The target is a bacterial type II toxin-antitoxin system toxin of the PemK/MazF family.

Target sequence: MTGSTALQQGDVVWAELPKRQPPGQEQHGRRPVVVVGLPQLHQQLPHRLVVVVPLTRTNLRGPLCPSLQAGAGGLPAESTALVHQVTAVDERRIVGSLGRLAGTEFEPIRQGLLKLFS

Starting binder sequence: HKDLFDLLKKFMLKEKKENNMSDEEFQKAFGGLQIFFKALKGFFEEVKDKNKILEVLIKIGENFMEDNPDEVKSGKYPFNVKLMIKVLKKLKS

Computed backbone of the complex, before any changes:
């Protein structure tokens, strides 16, 4: 559906994340992610890139791991945003939508990203 | 944050000149910056410390390279994330 392709910041979507080399604690496979960067059309890029923060159900604590309650953005369970794993993925890796975070739910993720290096 | 983007563009043009980059090399590095900076429109509102913005862009680029090692190595993307990161790190100093 053409209207459903208009991603916005705070959208919670299913994405197919690639494995990293070497393997680490990063999330891979089909994962919920939070959209933090909107897809941009580029003349030399045949596919749009979306900037995302992966979510995990593992309970991690810290300013770079903000927590999201069950139901936030359509999440089925309490989740943690892995801000340090912010990355860009091909838009074609987005395979479904769960919902959208409220502004108050998104802001800790934004602040976590801005604090990566403070 | 039009002023910051303009500053980044001016700095990258300076780096192009100092390193004798071809137009193609420059467009690939600048293309990466354009994509990531514009994707985060509004994200950097009220951020006063440009180094924080540069570090976010660098982190995205680094994670992108780790997520897509074969694509980056082969040069199949129309932008050069490695060169973009190198230039951003110089500006951060």
């Amino acid at each position: 559906m053409t209207g459903s392709t208009a991603l916005q910041q705070g959208d919670v979507v299913w994405a197919e994340l690639p494995k990293r080399q070497p393997p680490g604690q990063e999330q891979h496979g089909r994962r919920p992610v939070v959209v933090v960067g909107l897809p941009q059309l580029h003349q030399q890029l045949p596919h749009r890139l979306v900037v995302v923060v992966p979510l995990t159900r593992t309970n991690l604590r810290g300013p770079l791991c903000p927590s999201l309650q069950a139901g936030a953005g359509g999440l089925p369970a309490e989740s943690t945003a892995l801000v340090h794993q912010v990355t860009a993925v091909d838009e074609r890796r987005i395979v479904g939508s769960l919902g959208r975070l409220a502004g108050t739910e998104f802001e800790p993720i934004r602040q976590g990203l801005l604090k990566l290096f403070s | 944050h039009k002023d910051l983007f303009d500053l980044l563009k001016k700095f990258m043009l300076k780096e192009k000149k100092e390193n004798n980059m071809s137009d193609e090399e420059f467009q690939k590095a600048f293309g990466g910056l354009q994509i990531f900076f514009k994707a985060l429109k509004g994200f950097f509102e009220e951020v006063k410390d440009k180094n924080k913005i540069l570090e976010v862009l660098i982190k995205i680029g680094e994670n992108f390279m780790e997520d897509n090692p074969d694509e980056v190595k082969s040069g199949k993307y129309p932008f050069n994330v490695k060169l973009m990161i190198k230039v951003l790190k110089k500006l951060k100093s």

Nothing here was measured: every structure and every effect on binding is a computed prediction.

## N63→K/K76→N

What happens when the starting binder takes N63→K/K76→N, in helix 3 and a later loop? Predicted binding is greatly reduced. N63 originally hydrogen-bonds to target R20 and the backbone of target H84 and V86, while K76 has no steady contact. The variant cannot be placed reliably on the target. Lysine may be a poor substitute for the short amide, but the edits are not tested separately.

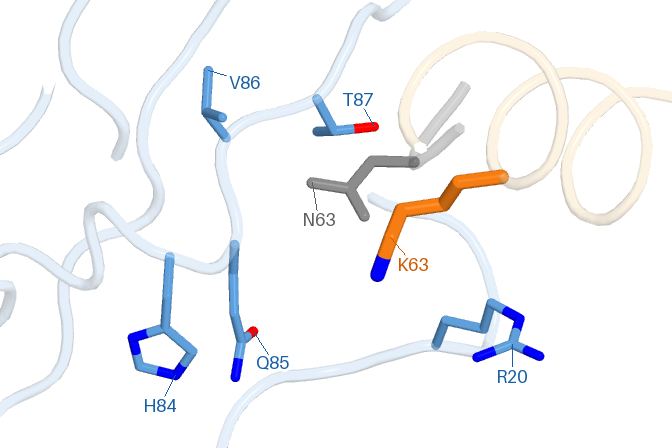
N63→K near target R20 and H84 to T87, with the old side chain gray, the new one orange and target residues blue. These views use one predicted model apiece and draw its polar contacts as dashes; the text goes by what most predictions agree on, which may be fewer bonds.

## N63→S

Can the small, polar serine of N63→S do asparagine's job? This edit is predicted to weaken binding. Serine keeps the hydrogen bond to the target's V86 backbone but loses those to H84 and R20. Binder K59 picks up the H84 backbone, yet the hydroxyl apparently cannot replace an amide that bridges neighboring backbone groups.

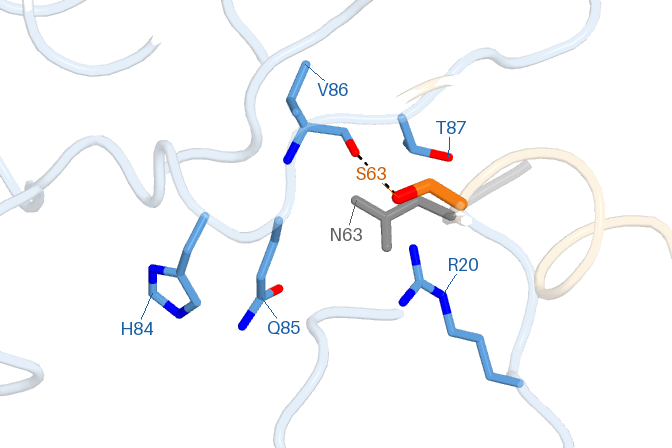
N63→S beside target R20, H84, V86 and T87.

## F44→M

How does the loop after helix 2 take F44→M? Predicted binding is reduced. The phenylalanine rests against target L114, whereas methionine finds no lasting partner. Nearby binder residues shift, gaining target F117 but losing V36, G37 and F106. The ring may help hold this loop in place.

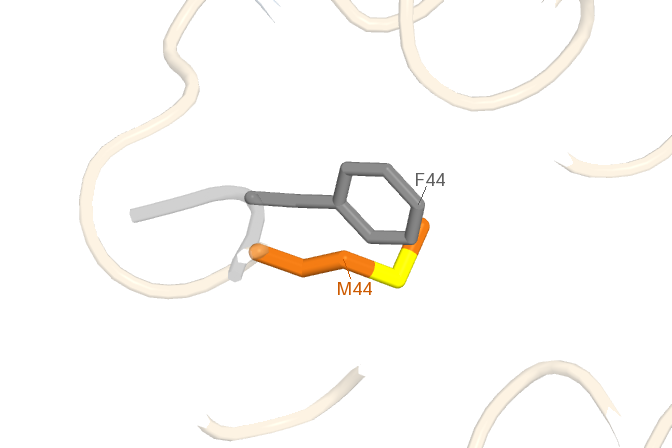
F44→M, with the old binder laid onto the new pose and no target residue close enough to draw.

## I60→L

Does moving a side-chain branch with I60→L, in helix 3, matter? Predicted binding is essentially unchanged. Leucine keeps isoleucine's packing against target V51 and V86 and adds T87 and A88. Elsewhere, salt bridges appear while backbone hydrogen bonds to target R110 disappear. Either aliphatic shape seems to fit, and the starting design remains the current lead.

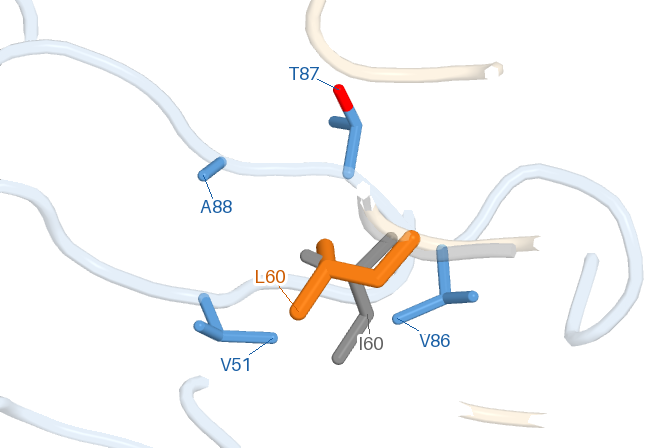
I60→L with target V51, V86, T87 and A88.

## F43→L

What about F43→L, in the loop after helix 2? The edit is predicted to strengthen binding. Phenylalanine touches target F106, R110, L113 and L114. Leucine keeps F106 and R110, including a backbone hydrogen bond to the latter, and trades the target leucines for Q9. A smaller hydrophobe may seat more easily, though the contacts alone do not explain the gain. This variant becomes the current lead.

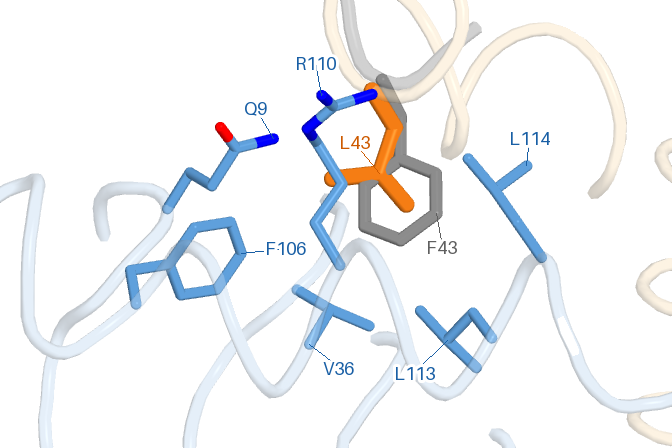
F43→L among target Q9, F106, R110, L113 and L114.

## N63→I

Could a hydrophobe serve in helix 3, as in N63→I? Predicted binding falls sharply, and the model finds no convincing complex. In the current lead, N63 hydrogen-bonds to the backbone of target H84 and V86. Isoleucine's side chain cannot do this, and would probably leave those polar groups covered but unpaired.

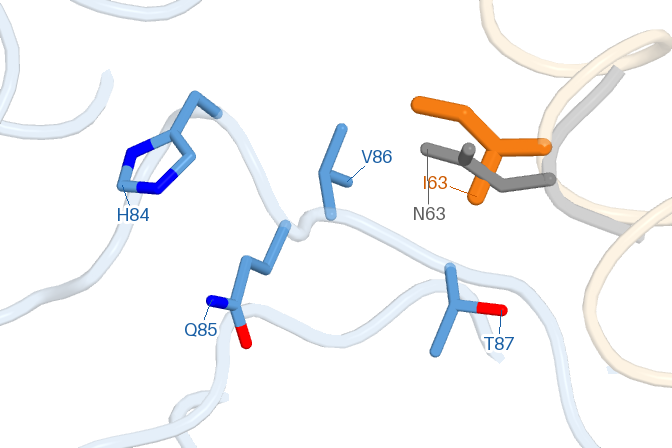
N63→I beside target H84, Q85, V86 and T87.

## D67→E

What does the extra methylene of D67→E do in helix 3? It leaves predicted binding about the same. Like aspartate, glutamate touches target P18 and hydrogen-bonds to T87, but it lies against R20 without the original salt bridge. That bridge therefore seems dispensable. The current lead keeps D67.

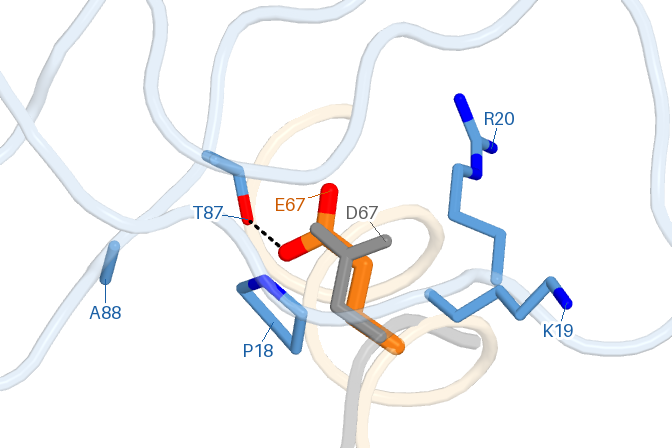
D67→E near target P18, R20 and T87.

## N63→G/P78→G

How does the binder fare with the glycines of N63→G/P78→G? The pair is predicted to weaken binding severely, leaving no trustworthy pose. Gone are the amide that binds the target backbone and the loop proline that lies against target H42, Q44 and L45. Glycine also loosens the chain, so either edit could contribute.

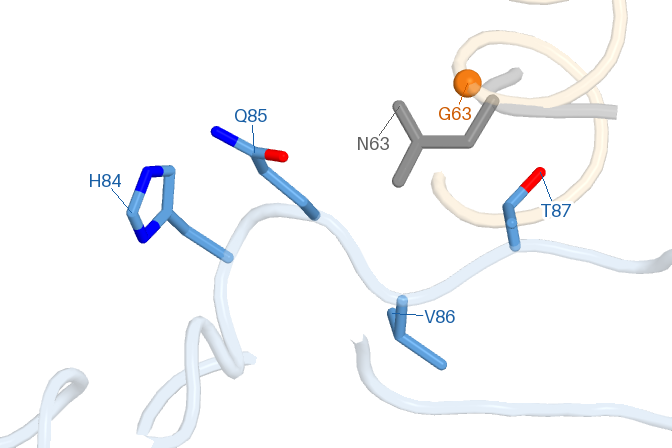
N63→G alongside target H84 to T87.

## D67→E/P78→E

And with the glutamates of D67→E/P78→E? Here predicted binding is reduced. E67 again holds target P18 and T87 without the R20 salt bridge, while E78 keeps proline's contacts with target Q44 and L45 but loses H42. Since D67→E alone is neutral, P78→E is the likelier cause, perhaps because a rigid, nonpolar ring suits this patch better.

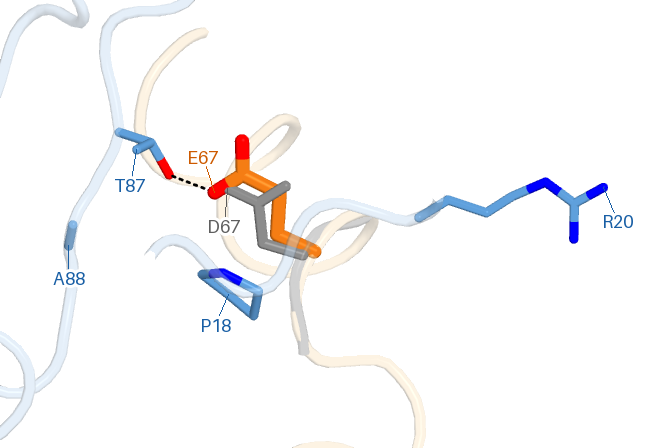
D67→E with target P18, R20, T87 and A88.

## F64→E

Can helix 3 accept a charge through F64→E? Predicted binding is much reduced, and the binder's placement becomes uncertain. F64 sits against target A88, its backbone hydrogen-bonded to target T87. Glutamate removes the ring and probably puts a carboxylate where shedding water is costly.

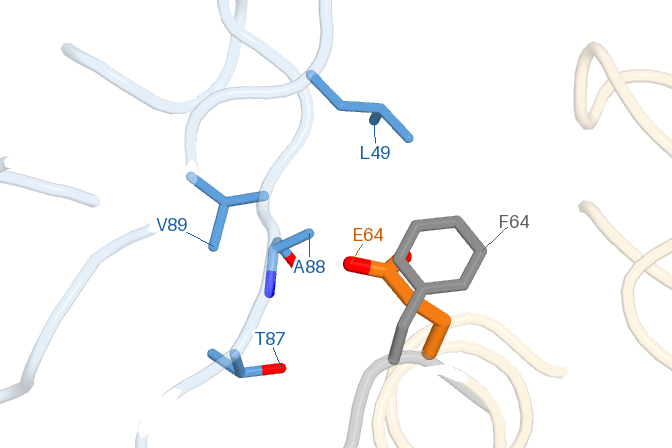
F64→E near target L49, T87, A88 and V89.

## E55→L/I60→W

What comes of adding hydrophobic surface to helix 3 with E55→L/I60→W? The result is a large loss of predicted binding, with no dependable docking. In the current lead, E55 leans on target F117, and I60 fits against target V51, V86 and T87. Tryptophan may be too big for that space, although the leucine's share is unknown.

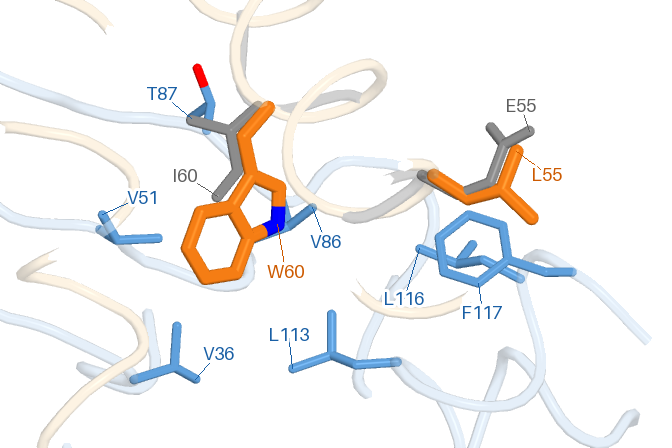
I60→W and E55→L, laid onto the earlier design's pose, with target V51, V86, T87 and F117.

## F64→L

Is staying hydrophobic enough in F64→L? No, this edit is predicted to weaken binding greatly. Leucine still touches target A88, but the backbone hydrogen bond to target T87 is gone. Together with the glutamate result, this suggests that the ring's size and shape matter, perhaps for positioning helix 3.

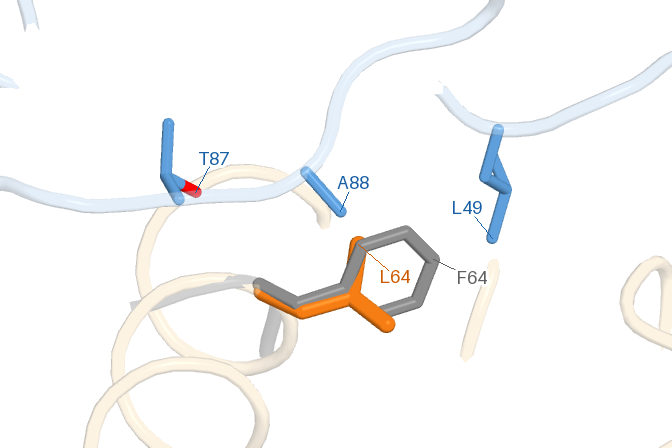
F64→L beside target L49, T87 and A88.

## A39→N/V56→Y

Is there room for A39→N/V56→Y, in helices 2 and 3? Predicted binding drops steeply, and no clear binding mode emerges. Binder A39 lies against target G37, and binder V56 against target L113. Larger residues could crowd either close fit, but their effects cannot be separated.

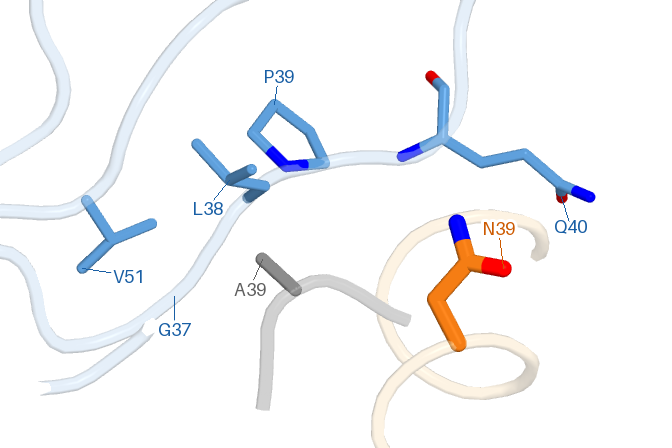
A39→N, laid onto the earlier design's pose, near target G37, L38, P39 and Q40.

## I53→A

What follows from trimming helix 3 with I53→A? Predicted binding is greatly reduced. Neither residue steadily touches the target, yet binder L43 loses its packing on target F106 and its hydrogen bond to R110. New contacts with target R20 do not compensate. I53 probably supports the binder's own fold, and through it the loop.

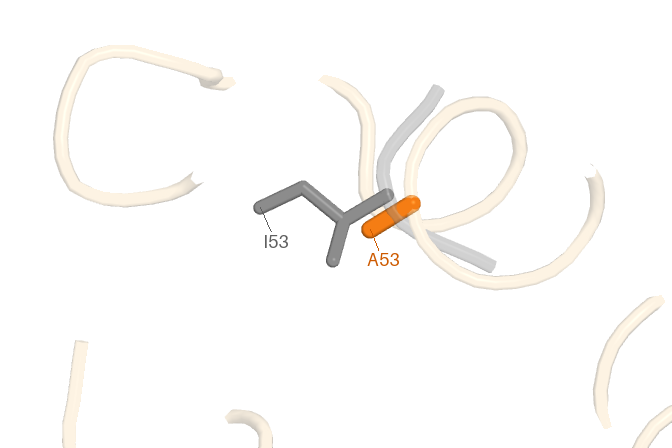
I53→A, with no target residue close enough to draw.

## F44→I/K52→V

How do the branched side chains of F44→I/K52→V perform in the loop and helix 3? They are predicted to weaken binding. Valine preserves lysine's contact with target L114, but isoleucine loses the hold F44 has on target L113 and L114. This echoes F44→M and points toward the missing ring, without clearing K52→V.

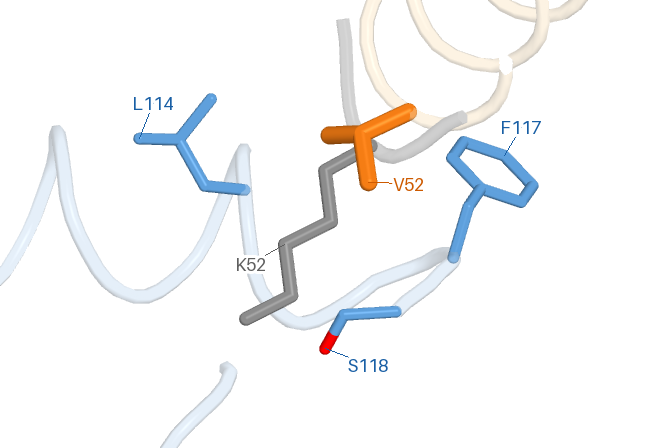
K52→V near target L114, F117 and S118.

## I60→F

Will helix 3 take the aromatic ring of I60→F? Predicted binding is far weaker, and the model cannot settle on a pose. Isoleucine nestles against target V51, V86 and T87. With leucine tolerated and both aromatic variants faring poorly, the space appears too tight for a ring.

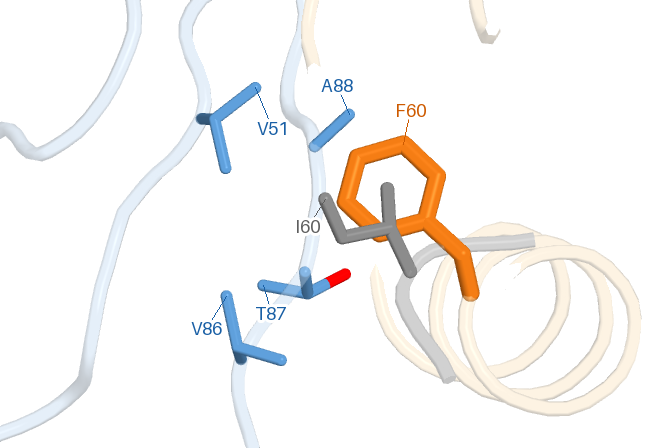
I60→F among target V51, V86, T87 and A88.

## G31→L/D49→N

What is the effect of G31→L/D49→N, in helix 2 and the following loop? Predicted binding is improved. Glycine has no steady contact, whereas leucine reaches target H42 and Q44; binder I35 gives up H42. Binder position 49 makes no steady contact before or after. Leucine plausibly adds packing and steadies the helix, but removing the aspartate's charge may also help. Both edits are carried forward.

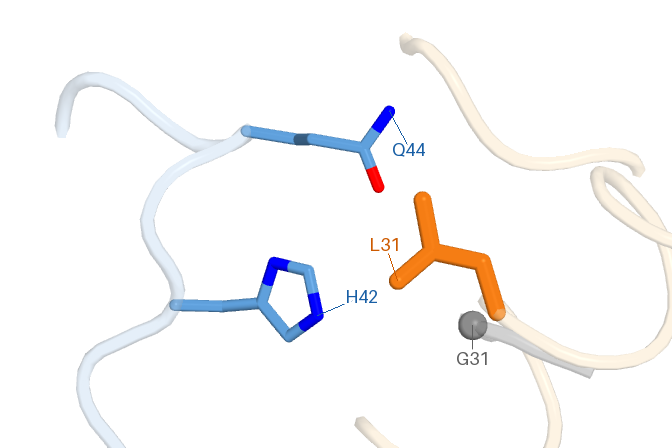
G31→L beside target H42 and Q44.

## What the target wants

The best design combines G31→L/F43→L/D49→N. Its modelled interface is confident, and its predicted binding is much stronger than the starting binder's.

Final sequence: HKDLFDLLKKFMLKEKKENNMSDEEFQKAFLGLQIFFKALKGLFEEVKNKNKILEVLIKIGENFMEDNPDEVKSGKYPFNVKLMIKVLKKLKS

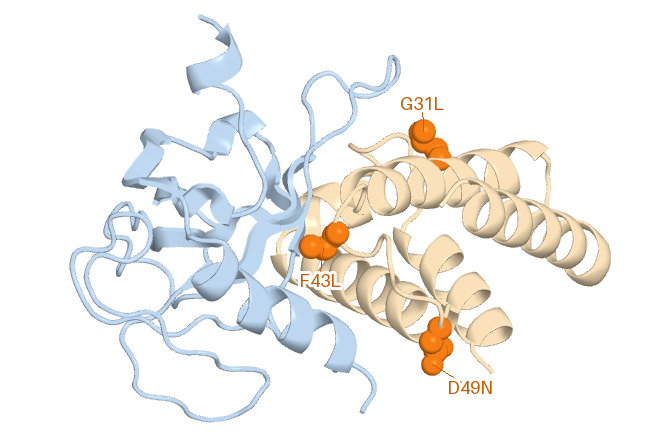
The final complex, with the target pale blue, the binder pale orange and side chains that differ from the start as orange spheres.

The predictions favor a largely hydrophobic interface around a precise polar anchor: binder N63, hydrogen-bonded to the backbone of target H84 and V86. Beside it, they favor isoleucine or leucine at binder position 60, against target V51 and V86, and phenylalanine at 64, against target L49 and A88.

In the binder's loop, they prefer leucine at 43, facing target F106 and R110, and phenylalanine at 44, facing target L113 and L114. At the edges, binder position 67 accepts either acid, P78 seems worth keeping, and L31, introduced together with N49, extends the packing to target H42 and Q44.

They argue against replacing binder N63, putting aromatics at 60, giving up the rings at 44 or 64, and enlarging A39 and V56 together. They also favor keeping I53, which matters without steadily touching the target.